The target is a cupin type-2 domain-containing protein from the Parcubacteria group, possibly a single domain of it: MNIVKTKINHTDARGFIKDILTGVPVDAITLVTFTKGAVRGNHYHNQTVQHDYIVKGSMICRQQKEKGGSIDEAILVAGDVVTHPAGTRHAFKALEEAEMLSCTHGPRQGENFESDVVRLTGEEKLID

The starting design is a 64-residue minibinder: RYRVVPGVRPADAQRFMETPEWKEIQRRFAAGESSEELAAALLRLRARFASPNPADTARIPLRR

Computed backbone of the complex, before any changes:
């Protein structure tokens, strides 16, 4: 599981500047919110690479690179970025009210988006 | 299943997970407590174990 802690580039009396993502393609940015205990994901994308920046709160994230493979788990907090490569199963459970920016490279709209998302069901779910 | 801790050398993984600070953070998150203070505590603990190699990631098997 690839997790990066974002770092502040510069701070002065006006505030700070922080790079969230650099050197990667992004086609869409989506604000995703969670109520406490909410579960999202339990899927993978055939073509889409997803980078999730945690804006606020904390959550459990689970990843599985392939069906039947080992499951990685982490606690994500504000300032963390997690990357889900194409084909990687992923799920989140909010430990508190939380917000993330989901930055994707790949299909987001129309029939190519619908065919790009594969839902996990039953025993394949990473988080219930 | 594995616990993943970014920025921590694999050699330090067990020591990190055994700290009283980590156990307390985990306990409070599991109890539904969360705050900027808990997030900051996690980041300070990760920084205390920070590897000079930013690609280092500690990965520990979880027992059932």

The site is formed mainly by target strands, where hydrophobic I3, I71, I75 and V77 lie among charged R62, D72, E73 and D80. The binder's first strand pairs with the target backbone at I71 and E73, its third helix covers I75 and V77, and its second strand supplies R59 opposite target D72. All structures and binding outcomes here come from prediction, and none has been measured in an assay. Each mutant is built on the best design so far, the incumbent, and compared with it.

Y2N+R59N is predicted to be affinity-reducing. In the starting design, binder Y2 rests against target S70 and shares backbone hydrogen bonds with I71 and E73, while binder R59 forms a salt bridge with target D72. Asparagine offers neither the ring nor the charge. The mutant has no reliable pose, and the two effects cannot be separated.

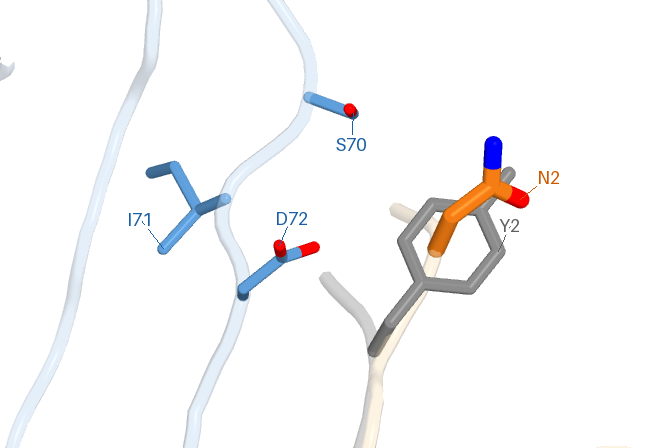
Y2N near target S70, I71 and D72, with the old side chain in gray, the new one in orange and target residues in blue. The close-ups each come from a single predicted structure, whose polar contacts are dashed; the text counts only contacts that most of the models share.

Next to the incumbent, G32Q is predicted to bind about equally well. This binder loop position goes from no lasting contact to a hydrogen bond, involving backbone, with target K36. The added bond brings no clear benefit, and the swap is not kept.

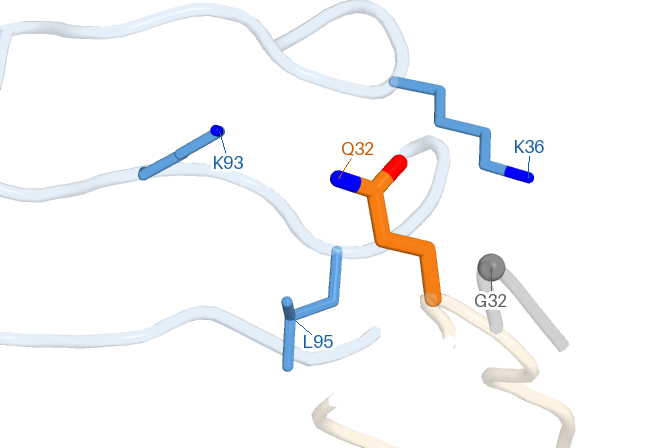
G32Q with target K36, K93 and L95.

V4K+R59K weakens predicted binding. Binder V4, on the first strand, lies against target M1 and D72 and bonds to the backbone of E73. Lysine puts a flexible, charged chain in place of a compact strand former, and at binder 59 it keeps the charge but lacks arginine's forked hydrogen-bonding group. Either could matter, but the model finds no dependable pose.

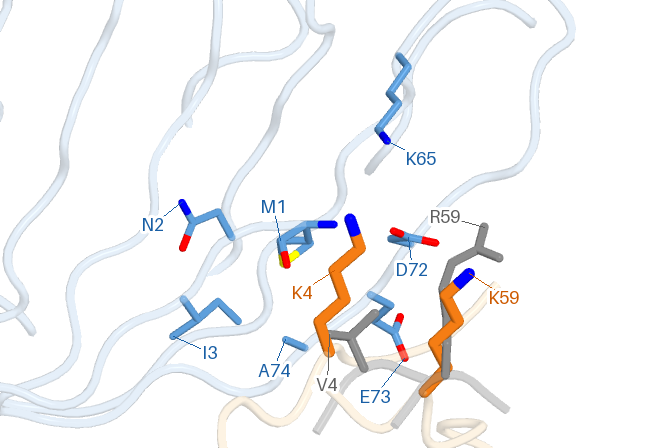
V4K+R59K laid onto the earlier pose, with target M1, N2, I3, K65, D72, E73 and A74.

T57Y is computed to be essentially affinity-neutral. Threonine on the binder's second strand only grazes target M1, whereas tyrosine lies against M1 and N2 and hydrogen-bonds to the M1 backbone. Binder V4, P6 and E36 also gain contacts. The extra contacts yield no clear advantage, and the starting design stays.

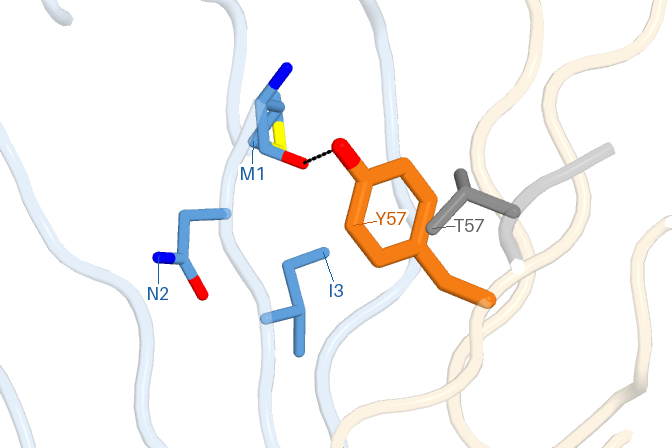
T57Y with target M1, N2 and I3.

Against the incumbent, R1M binds better in the model. Arginine at the start of the binder's first strand forms a salt bridge with target E73 but also sits near the like charge of target R62. Methionine keeps the packing against I71 and E73 and adds packing against R62. Relief of repulsion, with a flexible nonpolar chain filling the space, probably outweighs the lost salt bridge. R1M becomes the incumbent.

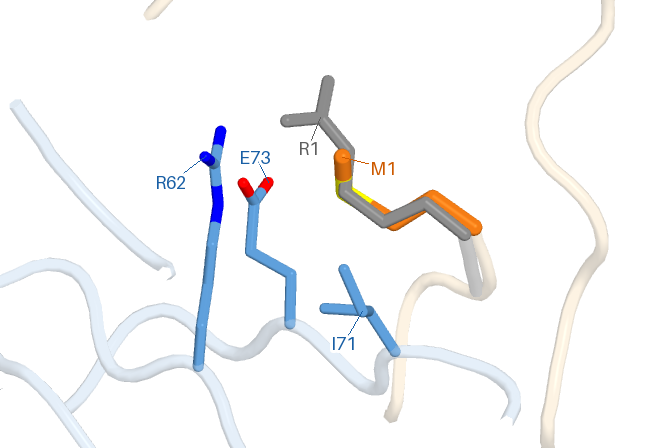
R1M with target R62, I71 and E73.

M1Y is expected to weaken binding. Tyrosine at binder position 1 still meets target R62 and I71 but no longer E73, and binder A39 loses target V77. Removing the charge is apparently not enough, and a rigid ring may fit less well than methionine.

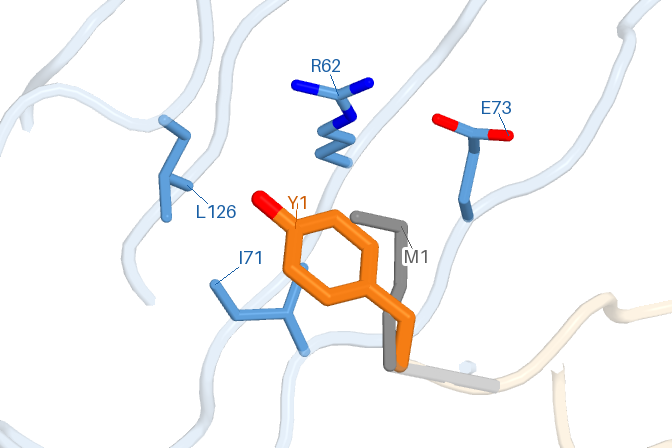
M1Y with target R62, I71, E73 and L126.

The prediction for P6F+R59K is strongly affinity-reducing. Binder P6, on the first strand, sits against target I3, and R59 engages both S70 and D72 of the target. Phenylalanine adds bulk and removes proline's backbone restraint, while lysine may not reproduce arginine's bonds. With no trustworthy pose, neither explanation can be confirmed.

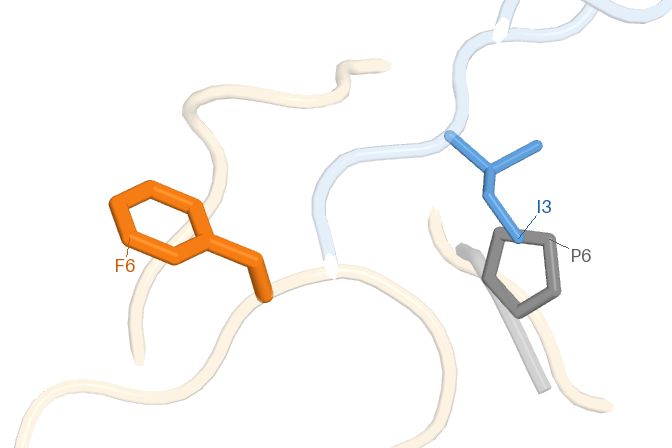
P6F laid onto the earlier pose, with target I3.

Next to the incumbent, R3V+F29Y is predicted to bind better. On the binder's first strand, position 3 gives up its salt bridge with target E73 and scarcely reaches that residue as valine. On the second helix, position 29 trades packing against target I75 and L95 for a hydroxyl hydrogen bond to E73. The pose shifts: binder A39 gains target I75, binder M1 loses R62, and binder S34 loses L95. Valine's strand preference and the new bond are both plausible contributors, and the pair is carried forward.

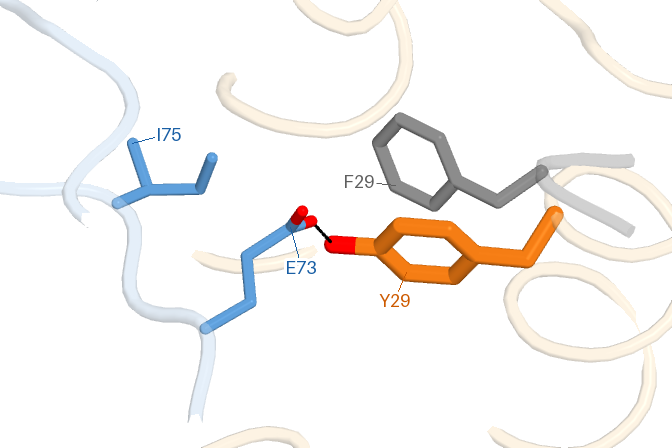
F29Y with target E73 and I75, the old binder laid onto the new pose.

A39G+R46L greatly weakens predicted binding, and the incumbent stays. Both positions lie on the binder's third helix, where A39 touches target I75 and R46 pairs with target D80 close to the positive K5. Glycine removes a methyl group and tends to destabilize helices, and leucine cannot form the salt bridge. No credible pose emerges to apportion the loss.

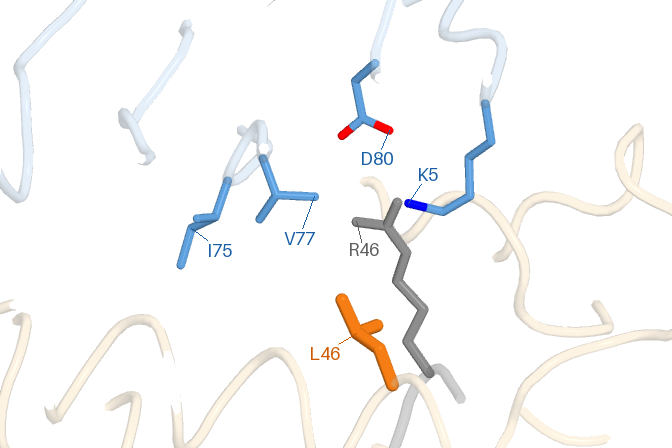
R46L with target K5, I75, V77 and D80.

Y2F+L43S is modelled as strongly affinity-reducing. Phenylalanine at binder position 2 preserves the contact with target S70 and the strand pairing. On the third helix, however, serine hardly reaches target V77, which leucine covered, and a new contact between binder Y29 and target I75 does not compensate. Lost hydrophobic cover is the likelier cause, although neither swap is tested alone.

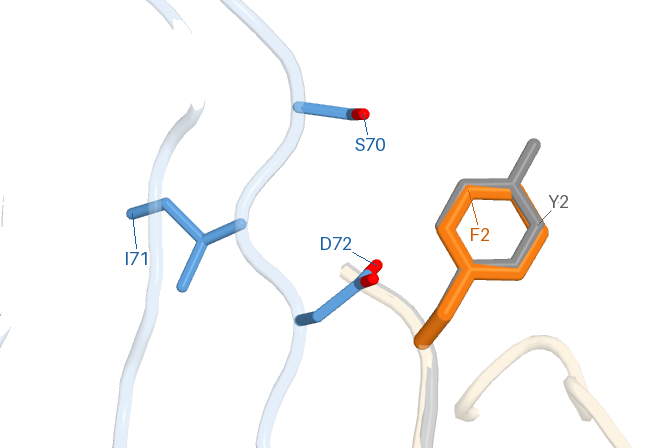
Y2F with target S70, I71 and D72.

Compared with the incumbent, R46V is predicted to bind far better. Valine makes no persistent target contact, so binder 46 loses both its salt bridge with target D80 and its closeness to the like charge of K5. Earlier in the same helix, binder S35 gains hydrogen bonds to target R62 and E73, and binder E36 gains a salt bridge with target K93. The benefit may come from reduced repulsion and a better seated helix. R46V is kept.

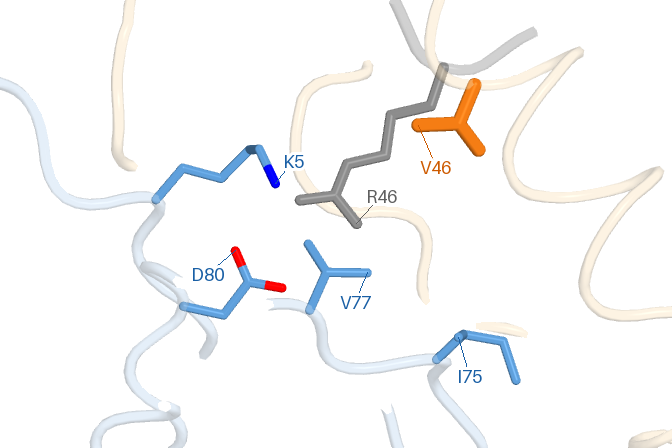
R46V with target K5, I75, V77 and D80.

E36A weakens binding in the model. Binder E36 lies against target K93 and L95 and pairs with the lysine's charge, whereas alanine only brushes L95. The binder also loses the hydrogen bonds of S35 and a backbone bond from P54 to target K5, though Y29 regains target E73. The glutamate appears to anchor this end of the helix.

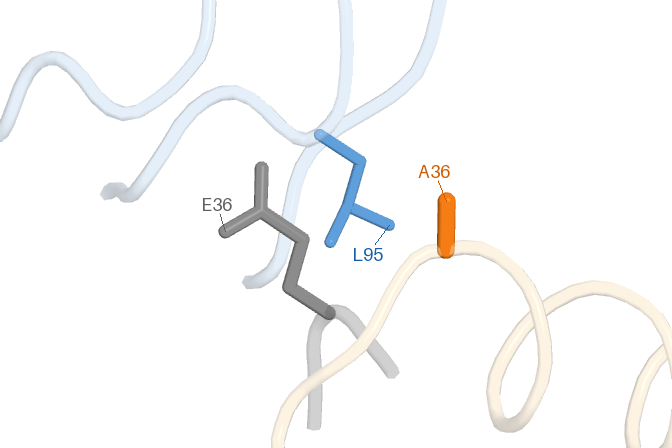
E36A with target L95, the old binder laid onto the new pose.

M1Q+P54T is predicted to be strongly affinity-reducing. Polar glutamine at binder position 1 loses most of methionine's packing on target I71 and E73. In a binder loop, threonine keeps proline's contact with target K7 but not its backbone bond to K5. Binder S35 also loses its bonds, and binder E36 switches from target K93 to target K36. Either swap could drive this rearrangement.

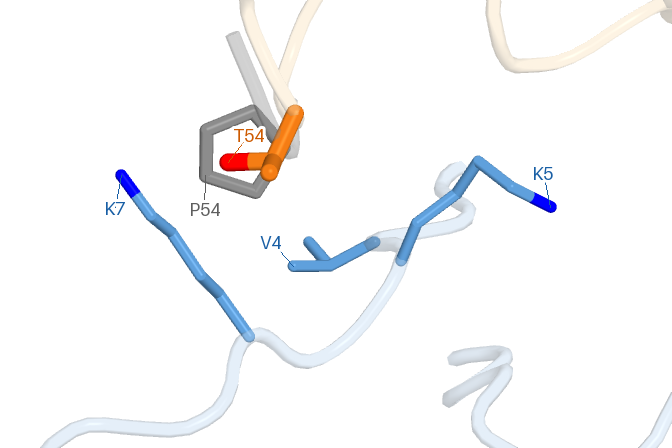
P54T with target V4, K5 and K7.

Next to the incumbent, A41Y+A55D is expected to bind worse. Binder 41, on the third helix, has no regular target contact as either residue. Binder loop position 55 goes from grazing target I3 to grazing target V4. Binder T57 loses a hydrogen bond to the I3 backbone, while A39 gains target L95. A charge near these hydrophobic residues may be unfavorable, but the contacts do not settle it.

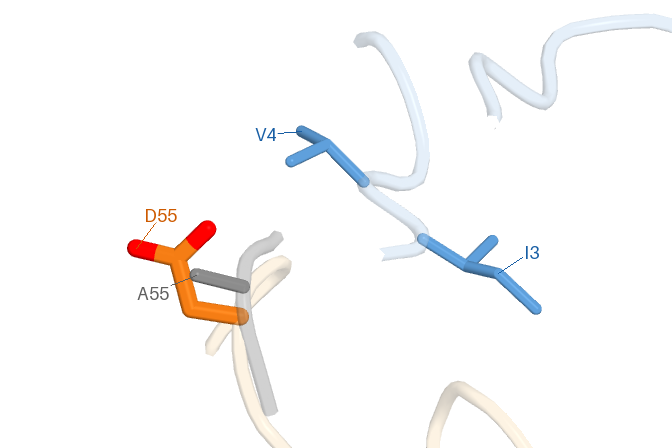
A55D with target I3 and V4.

R59A weakens predicted binding. Alanine on the binder's second strand loses the hydrogen bond to target S70 and both the packing and salt bridge with D72. This single swap supports a real contribution from the arginine, consistent with the earlier double mutants that replace it.

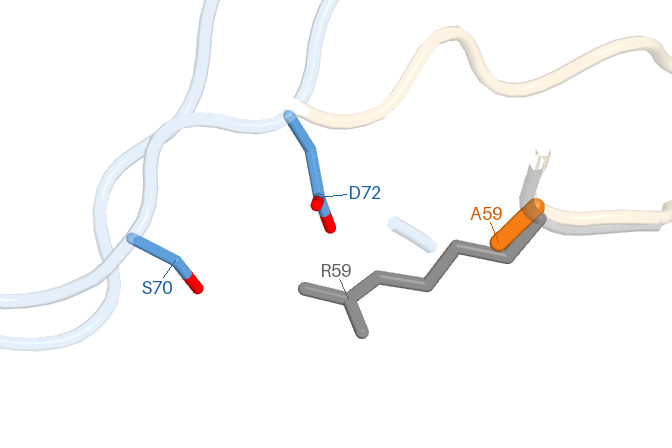
R59A with target S70 and D72.

A40P is computed to be roughly affinity-neutral and is not adopted. Neither residue at this position on the binder's third helix holds a target contact. Proline usually disturbs a helix, so the tolerance is notable, and the contacts do not explain it.

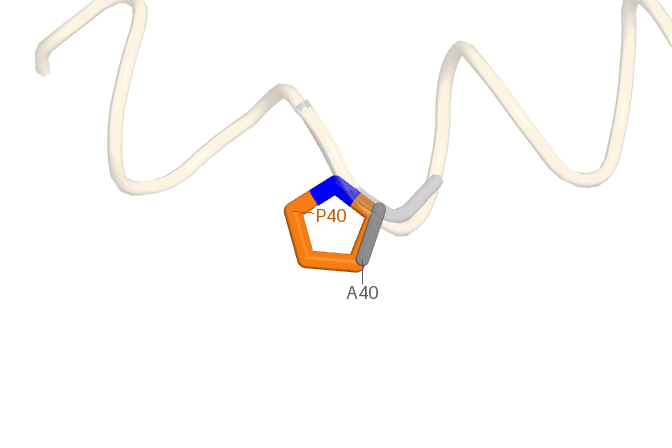
A40P, with no target residue close enough to be drawn.

Against the incumbent, E33A+V46R is predicted to bind better. Binder loop position 33 has no stable target contact before or after. The restored binder R46 pairs with target D80 and hydrogen-bonds to the I75 backbone, now without the close approach to K5. Binder A39 gains target L95, while T57 loses its bond to target I3. Because removing this arginine helped earlier, its value probably depends on its placement, although E33A may account for the gain. Both swaps are kept.

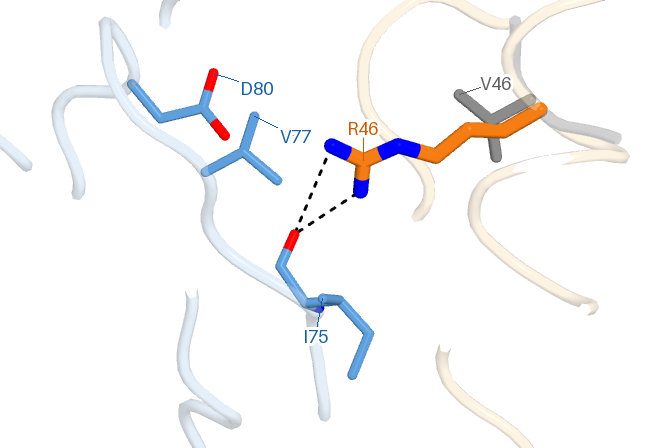
V46R with target I75, V77 and D80.

S35E is expected to weaken binding. Serine on the binder's third helix hydrogen-bonds to both target R62 and E73. Glutamate forms a salt bridge with R62 but brings a like charge next to E73, and binder E36 loses packing on target I60 and K93. This mixed-charge spot seems better served by a small neutral hydroxyl.

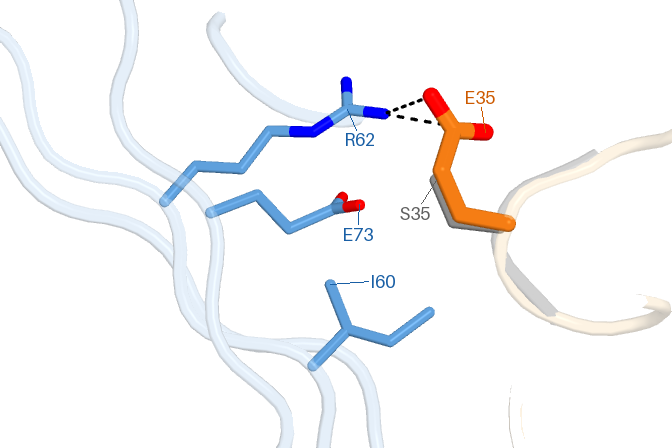
S35E with target I60, R62 and E73.

The prediction for S35Y is strongly affinity-reducing. Tyrosine lies against target I60, E73 and I75 but loses serine's hydrogen bonds. Binder A39 loses target L95, and binder R46 again approaches target K5. Despite new packing by binder L42 and T57, the ring probably displaces the helix.

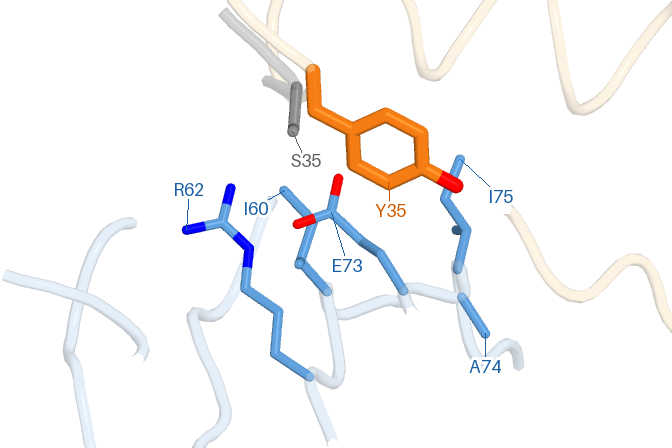
S35Y with target I60, R62, E73, A74 and I75.

The best design overall carries R1M+R3V+F29Y+E33A, with R46 restored. It has a confidently modelled interface and is predicted to bind far better than the start: MYVVVPGVRPADAQRFMETPEWKEIQRRYAAGASSEELAAALLRLRARFASPNPADTARIPLRR

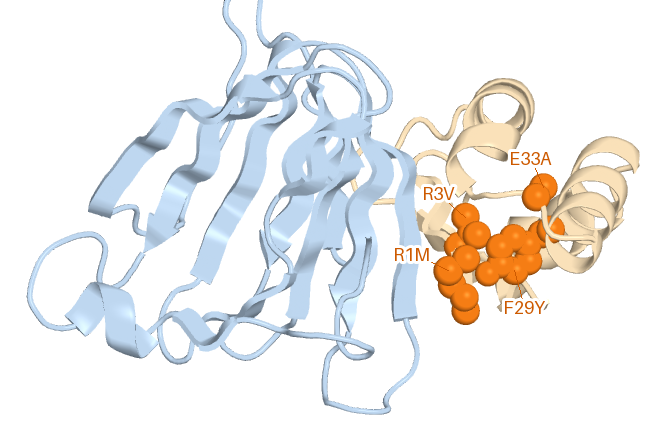
The final complex, with the target in pale blue, the binder in pale orange and side chains that differ from the start as orange spheres.

The predictions favor a binder whose first strand pairs with target I71 and E73 through positions 2 and 4, with flexible, nonpolar methionine at position 1 and arginine at 59 to engage target S70 and D72. On the third helix, they favor small polar S35 between target R62 and E73, acidic E36 against target K93, and nonpolar A39 and L43 over the patch formed by target I75, V77 and L95. Support for those last two residues, and for binder Y2, V4, P6 and P54, comes from contacts and paired swaps only. The same caution applies to the retained V3, Y29 and A33. Arginine at binder 46 appears useful when it reaches target D80 while staying clear of K5.

The predictions disfavor arginine or tyrosine at binder position 1, a negative charge or a ring at 35, and trimming 36 or 59 to alanine. Added peripheral contacts, as at binder 32 and 57, bring no clear predicted gain, and a salt bridge beside a like charge may cost more than it provides.